Designing a nanobody against a TlpA family protein disulfide reductase

Our target is a TlpA family protein disulfide reductase from Sphaerotilaceae, or possibly one domain of it: MDGGRWSLAPARGRPVLLNFWASWCEPCRAEMPSLELLAERHAAAGLEVLAVNFRETDAAIRRFLGVMPVSLPILRDADGGAAKAFGVRMFPTTVAIGRDGRVAWSAVGEADWTGALTRPWIAALLAG

Our starting binder is this nanobody, numbered sequentially along its chain: EVQLVESGGGLVQAGGSLRLSCVASGIILADYSIAWYRQPPGNERDWVATIEKKLLIQADSVKGRFTVSRDNAKNTLYLQMNSLEPEDTATYYCWDDNTEIWGQGTLVTVSS

Here is the predicted structure of the unmutated complex.
């Protein structure tokens, strides 16, 4: 990460989840706790989970964090360029990037990241 | 007995759109994990997308161009394909993860 910006080059060799969210997005907020637990569970395996905020100001993000603390690293997509580059059209969307730096899959919609539905997708990402 | 019937395939020019349907009988689609696969001529079946409840998981090769939706009243799964490319030419199948039943497929041909 470069001065609060994230790039793929430093993350090479580690699987990454980019979670695209906004403070006005209720399903985004609803899945955050399970995403935090997923990150904790697989930190030793090198999984990096980043919360990418869509086009909100620092003040709006700080206000939201004052009400709902988030333990994940937060990146800003201030102009929406990251969302566009990854084809993100709805929130929440989680983009899974394999160890080779390539997108393996994306998940559109609220998920339980500790549940049975997502487990095989996470396992495949970690194996890769 | 469980049956899945795909339809909506055809010939389309590059840049065009098609909507495929998968009609199910013998199961209630809303309760199942349902996927779309495609088999290009002379190749193996490739996964396209899976939908379960409100969660859609999709392959990188088709994201942004294809969407999946469901009409529970008609017990039908839809694959909306936009911005089609010649590489999208394939027989498209729907597949039920729980019963492991395949449909007969519907051919999509994309010409340049």
């Amino acid at each position: 990460m470069d001065g609060g910006r994230w790039s793929l080059a430093p993350a090479r060799g580690r699987p990454v989840l980019l979670n695209f969210w906004a403070s006005w997005c209720e399903p985004c907020r609803a899945e955050m706790p399970s995403l935090e637990l997923l990150a904790e569970r697989h930190a030793a395996a090198g999984l990096e989970v980043l919360a990418v905020n869509f086009r909100e100001t620092d003040a709006a993000i700080r206000r939201f964090l004052g009400v709902m603390p988030v333990s994940l690293p937060i990146l800003r997509d201030a102009d929406g360029g990251a969302a566009k580059a990854f084809g993100v059209r709805m929130f929440p969307t989680t983009v899974a990037i394999g160890r080779d730096g390539r997108v393996a899959w994306s998940a559109v919609g609220e998920a339980d990241w500790t549940g049975a539905l997502t487990r095989p997708w996470i396992a495949a990402l970690l194996a890769g | 007995e469980v049956q899945l019937v795909e339809s909506g395939g055809g010939l389309v020019q590059a840049g065009g759109s098609l909507r495929l349907s998968c009609v199910a009988s013998g199961i209630i689609l809303a309760d199942y994990s349902i996927a779309w696969y495609r088999q290009p001529p002379g190749n193996e079946r490739d996964w396209v997308a899976t939908i379960e409840k409100k969660l859609l998981i999709q392959a990188d090769s088709v994201k942004g161009r294809f969407t999946v939706s469901r009409d529970n009243a008609k017990n039908t799964l839809y694959l909306q394909m936009n911005s089609l490319e010649p590489e999208d030419t394939a027989t498209y199948y729907c597949w039920d993860d729980n019963t492991e039943i395949w449909g007969q497929g519907t051919l999509v041909t994309v010409s340049s």

Every structure and every effect on binding here is a computed estimate, untested by experiment.

We begin in the binder's CDR2, with Lys54 to Arg, Leu56 to Ile and Gln58 to Tyr. These edits render the binder less sticky in the model. Originally, Lys54 only grazes the target, while Leu56 and Gln58 make backbone hydrogen bonds with Val108 and Ser106 on a target strand. The variant cannot be placed confidently, perhaps because that pairing is disturbed, so the starting design remains the running best.

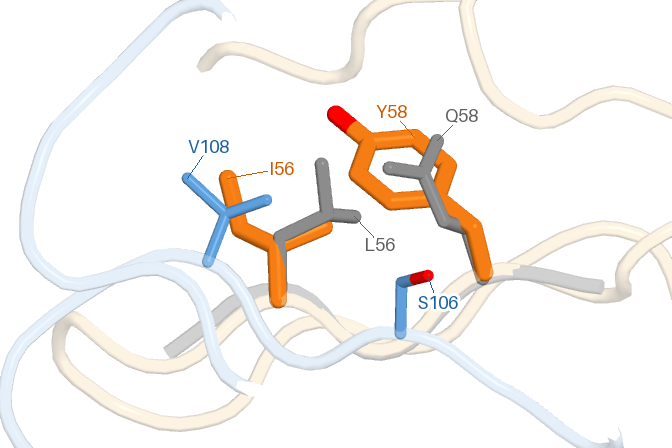
Gln58 to Tyr and Leu56 to Ile near target Ser106 and Val108, with old side chains gray, new ones orange and target residues blue. In every panel, a dashed line is a polar contact in that particular model; the text follows the consensus of the predictions, so the two can differ.

The next round combines Leu56 to Ile, Ile57 to Ala and Gln58 to Tyr. After these edits, the binder is predicted to bind more loosely. Ile57 normally rests against the target's Trp105 and Trp121, between the two strand-pairing residues. With all three changed and no reliable pose, we cannot single out a cause.

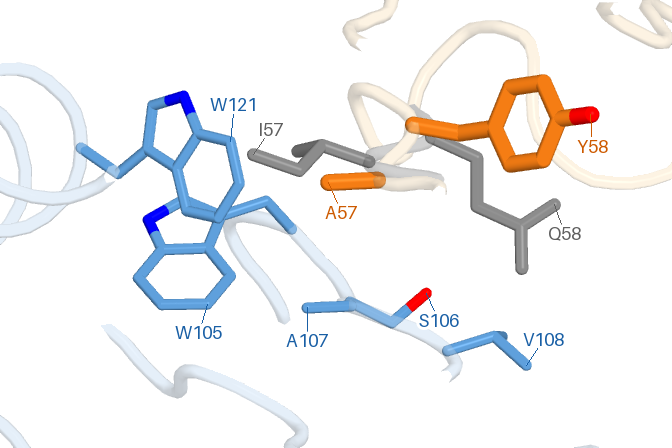
Ile57 to Ala and Gln58 to Tyr, with target Trp105 through Val108 and Trp121.

Now take Leu55 to Asn, Leu56 to Arg and Ile57 to Val. Predicted affinity declines from the running best. Leu55 lies against target Ala111 and Leu117, and Leu56 against Val108. Polar replacements plausibly suit these greasy partners poorly, although the variant's placement is too uncertain to tell.

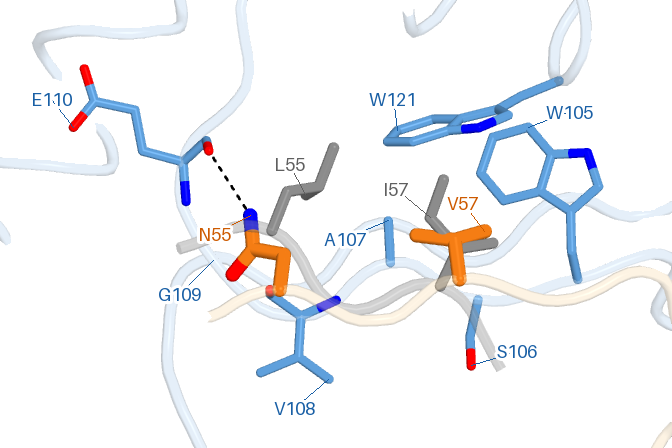
Leu55 to Asn and Ile57 to Val, with target Trp105 through Glu110 and Trp121.

We move to CDR3 for Asp97 to His. Against the running best, this variant loses on predicted affinity. Asp97 has no steady partner on the target, yet replacing it leaves the pose unresolved. The contacts don't explain this.

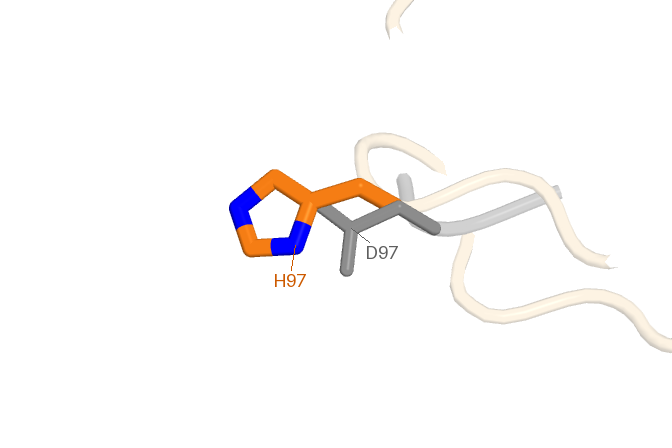
Asp97 to His, with no target residue close enough to draw.

Back in CDR2, we try Ile57 to Ala alone. It makes the modelled binder less sticky, with no trustworthy pose. Alanine offers the target's Trp105 and Trp121 less hydrophobic surface, which may be a cost in this particular background.

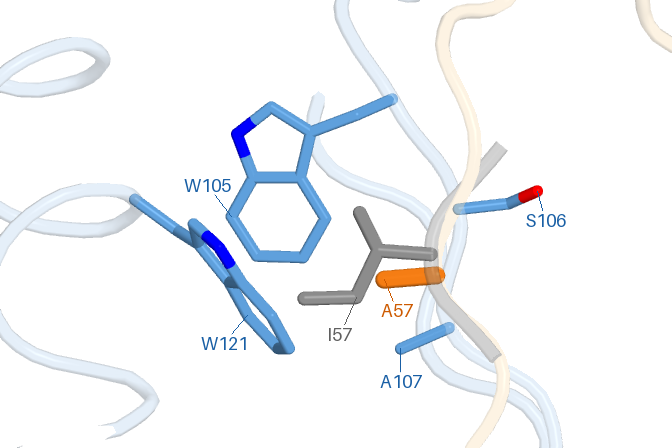
Ile57 to Ala, with target Trp105, Ser106, Ala107 and Trp121.

Next come Lys54 to Ala, Leu56 to Gly and Ile57 to Arg. We expect looser binding after these edits. Glycine gives up the side chain that meets target Val108, and arginine brings a long, charged group toward the tryptophans. Either could contribute, but the model settles on no clear arrangement.

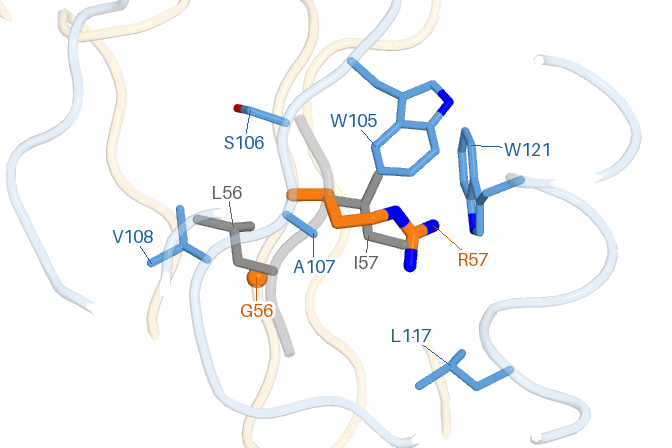
Ile57 to Arg and Leu56 to Gly, overlaid on the earlier pose, with target Trp105, Val108 and Trp121.

Consider Leu55 to Phe, Leu56 to Phe and Gln58 to Pro. Computed affinity falls below the running best, and the pose is uncertain. The phenylalanines are bulkier than the leucines they replace. Proline lacks a backbone amide hydrogen, so it may compromise the pairing Gln58 makes with target Ser106.

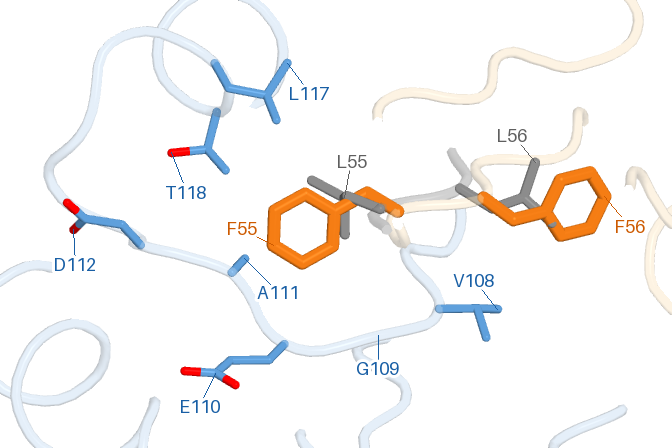
Leu55 to Phe and Leu56 to Phe, overlaid on the earlier pose, with target Val108, Ala111 and Leu117.

This round brings Glu52 to Lys, Leu56 to Glu and Ile57 to Pro. The variant loses to the running best on predicted affinity. It reverses a charge beside target Leu117, introduces one beside Val108, and puts proline in the strand-pairing stretch. Without a dependable pose, these remain only suspects, and we still hold the starting design.

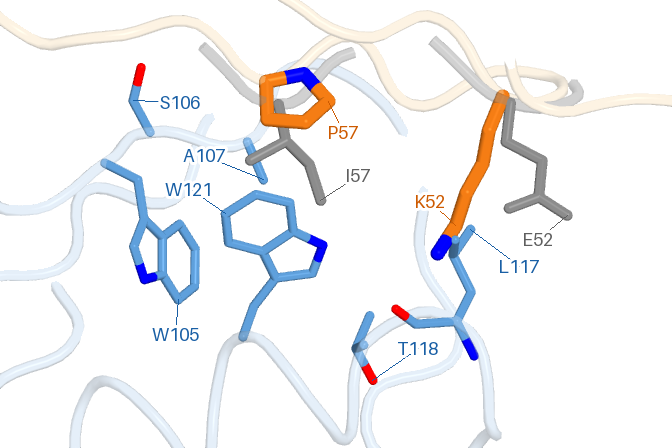
Ile57 to Pro and Glu52 to Lys, overlaid on the earlier pose, with target Trp105, Leu117 and Trp121.

Now we combine Ser33 to Ala in CDR1 with Ile57 to Ala and Asp97 to His. Together they render the binder far stickier in the model. Positions 33 and 97 had no steady contacts. Now Ala33 meets the target's helical Leu117, and His97 meets both Ala116 and Leu117. Ala57 keeps the contact with Trp121 and trades Trp105 for Ala107.

Elsewhere in the binder, Trp47 reaches target Trp105, and Thr50 and Leu55 reach Trp121. Leu55 leaves Leu117, and Gln58 keeps only its backbone hydrogen bond to Ser106. Perhaps the smaller residue at 57 lets the binder settle differently when the other edits are present. But two of these edits each lowered predicted affinity alone, and Ser33 to Ala is never isolated, so the credit goes to the combination. It becomes the running best.

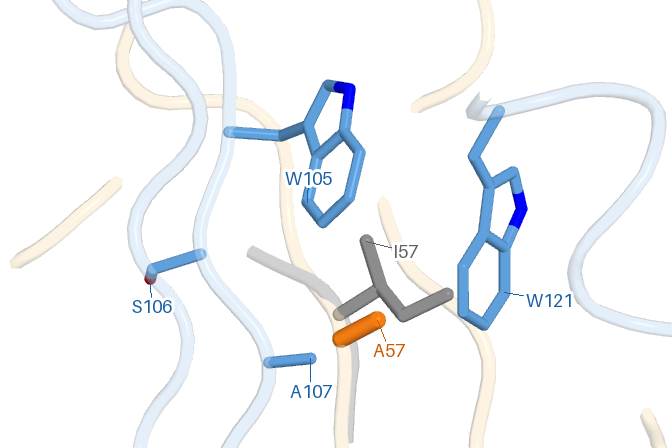
Ile57 to Ala, with target Trp105, Ser106, Ala107 and Trp121.

On that design, we make Glu52 to Thr in CDR2. After this edit, the binder is predicted to bind tighter. Glutamate pressed against target Leu117, whereas threonine only brushes it, and binder Leu55 gains a contact with target Ala107. A short, neutral side chain probably sits more comfortably beside this hydrophobic patch. We carry Thr52 forward.

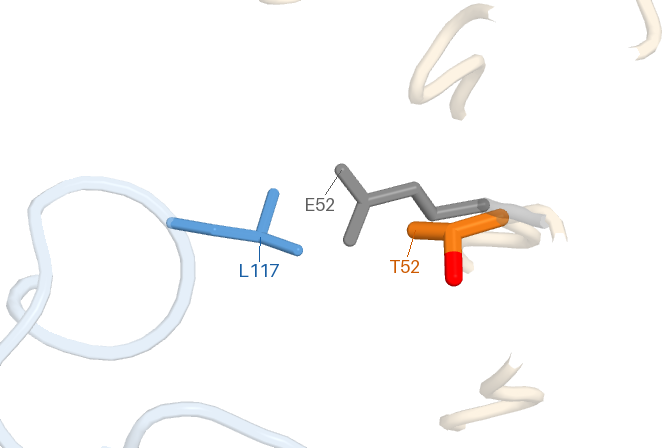
Glu52 to Thr, with target Leu117.

Next are Leu55 to Val, Leu56 to Trp and His97 to Asn. Predicted affinity drops steeply from the running best. Leu55 spans target Ala107, Gly109, Ala111 and Trp121, but valine reaches only Gly109. Asn97 loses target Ala116 and hardly reaches Leu117. Trp56 keeps the backbone bond to Val108 and adds packing there, apparently too little to compensate.

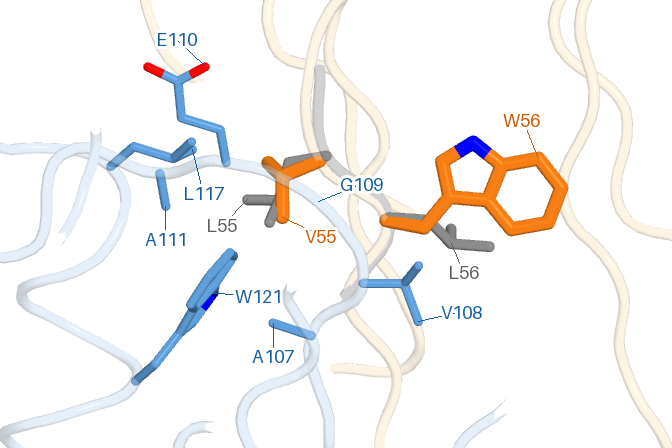
Leu55 to Val and Leu56 to Trp, with target Ala107 through Ala111 and Trp121.

Then we have Thr52 to Leu, Leu55 to His and Ala57 to Leu. Against the running best, this variant loses heavily on predicted affinity and has no convincing pose. Larger side chains at 52 and 57 may crowd target Leu117 and Trp121, while histidine brings polarity into Leu55's largely nonpolar site.

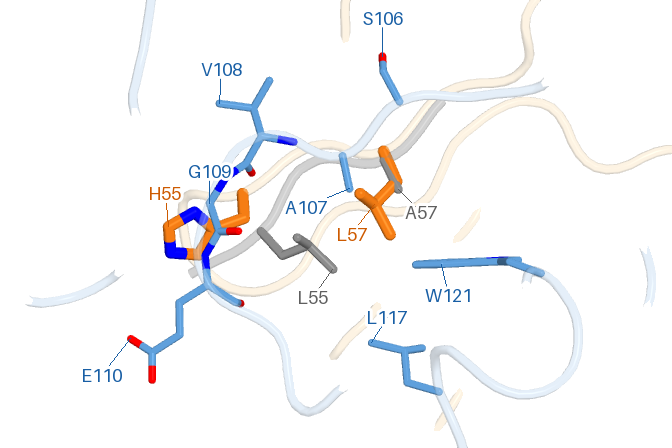
Leu55 to His and Ala57 to Leu, overlaid on the earlier pose, with target Ala107, Leu117 and Trp121.

Now take Leu55 to Ala by itself. It leaves the modelled binder much less sticky, with its placement in doubt. A methyl group presumably cannot bridge the target's strand, loop and helix as leucine does.

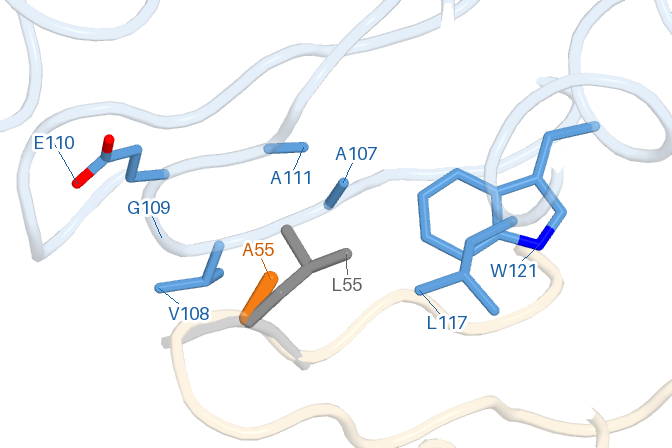
Leu55 to Ala, with target Ala107 through Ala111, Leu117 and Trp121.

At the same position, we try Leu55 to Ile. The binder is expected to bind more loosely afterward. Isoleucine keeps target Ala111 and Trp121 and picks up Glu110, but lets go of Ala107 and Gly109. Binder Ala33 also loses target Leu117. These side chains are the same size, so the site seems sensitive to where the chain branches.

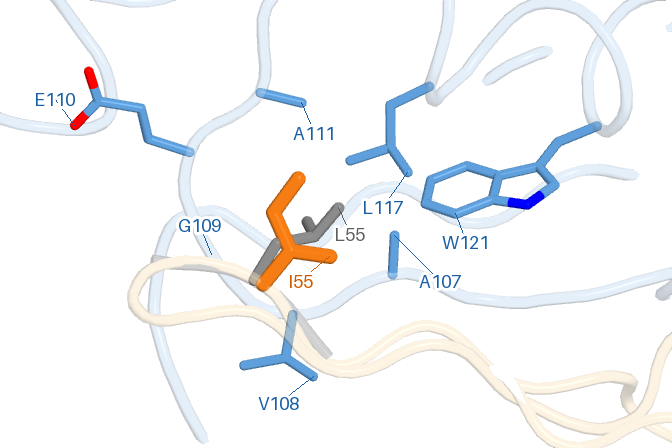
Leu55 to Ile, with target Ala107 through Ala111, Leu117 and Trp121.

This round pairs Thr50 to Asp with Leu55 to Arg and Ala57 to Ile. Computed affinity declines sharply from the running best. All three original residues touch target Trp121. Adding charges and bulk around that ring could be disruptive, though no secure pose emerges to show how.

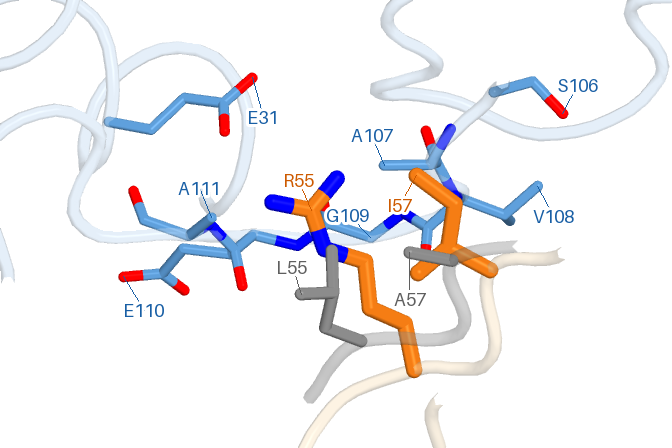
Leu55 to Arg and Ala57 to Ile, overlaid on the earlier pose, with target Ser106 through Ala111.

We turn to Ala33 to Tyr, Lys54 to Arg and His97 to Ile. The variant loses to the running best by a wide margin on predicted affinity. Lys54 by now has a salt bridge and a backbone hydrogen bond with target Glu110. Arginine preserves the charge, but tyrosine and isoleucine reshape the surface facing target Leu117. With the pose undetermined, we cannot separate their effects.

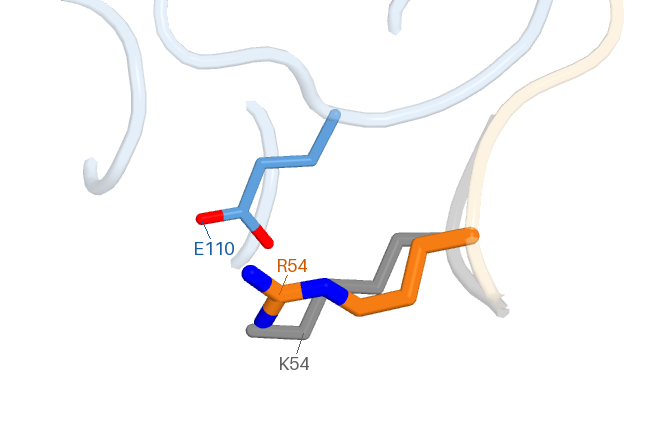
Lys54 to Arg, with target Glu110.

Now consider Thr52 to Ile. This renders the binder far less sticky in the model, and it cannot be positioned reliably. Threonine's contact with target Leu117 is light, so the contacts explain little. The position may prefer something both small and polar.

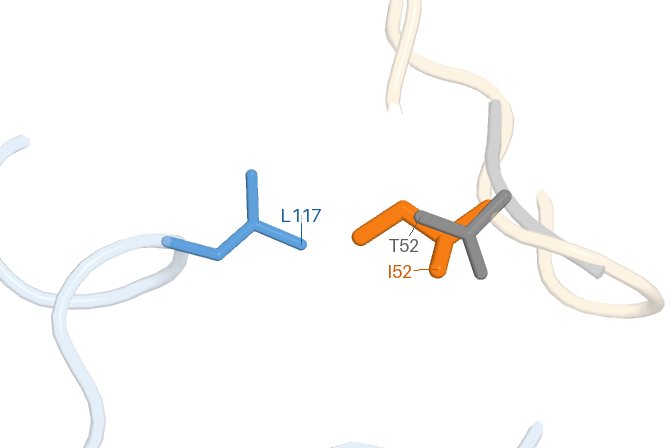
Thr52 to Ile, overlaid on the earlier pose, with target Leu117.

The best design overall carries Ser33 to Ala, Glu52 to Thr, Ile57 to Ala and Asp97 to His. It is predicted to bind far better than the start, with moderate confidence in its interface.

Here is its sequence: EVQLVESGGGLVQAGGSLRLSCVASGIILADYAIAWYRQPPGNERDWVATITKKLLAQADSVKGRFTVSRDNAKNTLYLQMNSLEPEDTATYYCWDHNTEIWGQGTLVTVSS

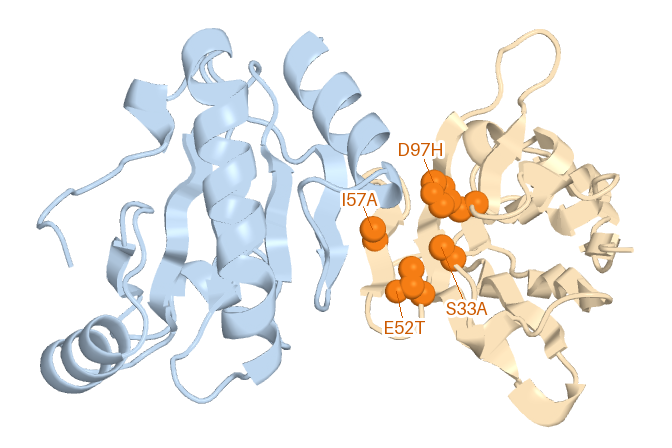
The final complex, with the target pale blue, the binder pale orange and the side chains that differ from the start as orange spheres.

So what does this target want? The predictions favor a binder that pairs backbones with it, through Lys54 to target Glu110, Leu56 to Val108, Gln58 to Ser106 and Asp60 to Ala104. Lys54 adds a salt bridge, and binder Lys63 hydrogen bonds to the backbone of target Phe86.

They also favor close packing around target Trp121, supplied by Trp47, Thr50, Ala57 and Leu55, where leucine outdoes both alanine and isoleucine. Facing target Leu117, they favor a small Ala33, the ring of His97 and a short, neutral, polar Thr52. Keep Ala33, Ala57 and His97 together, since their predicted benefit appears only as a set.

The predictions argue against shrinking or rebranching Leu55 and against isoleucine at 52. More tentatively, because those edits come in groups, they discourage proline in the pairing stretch and new charge or bulk around target Trp121.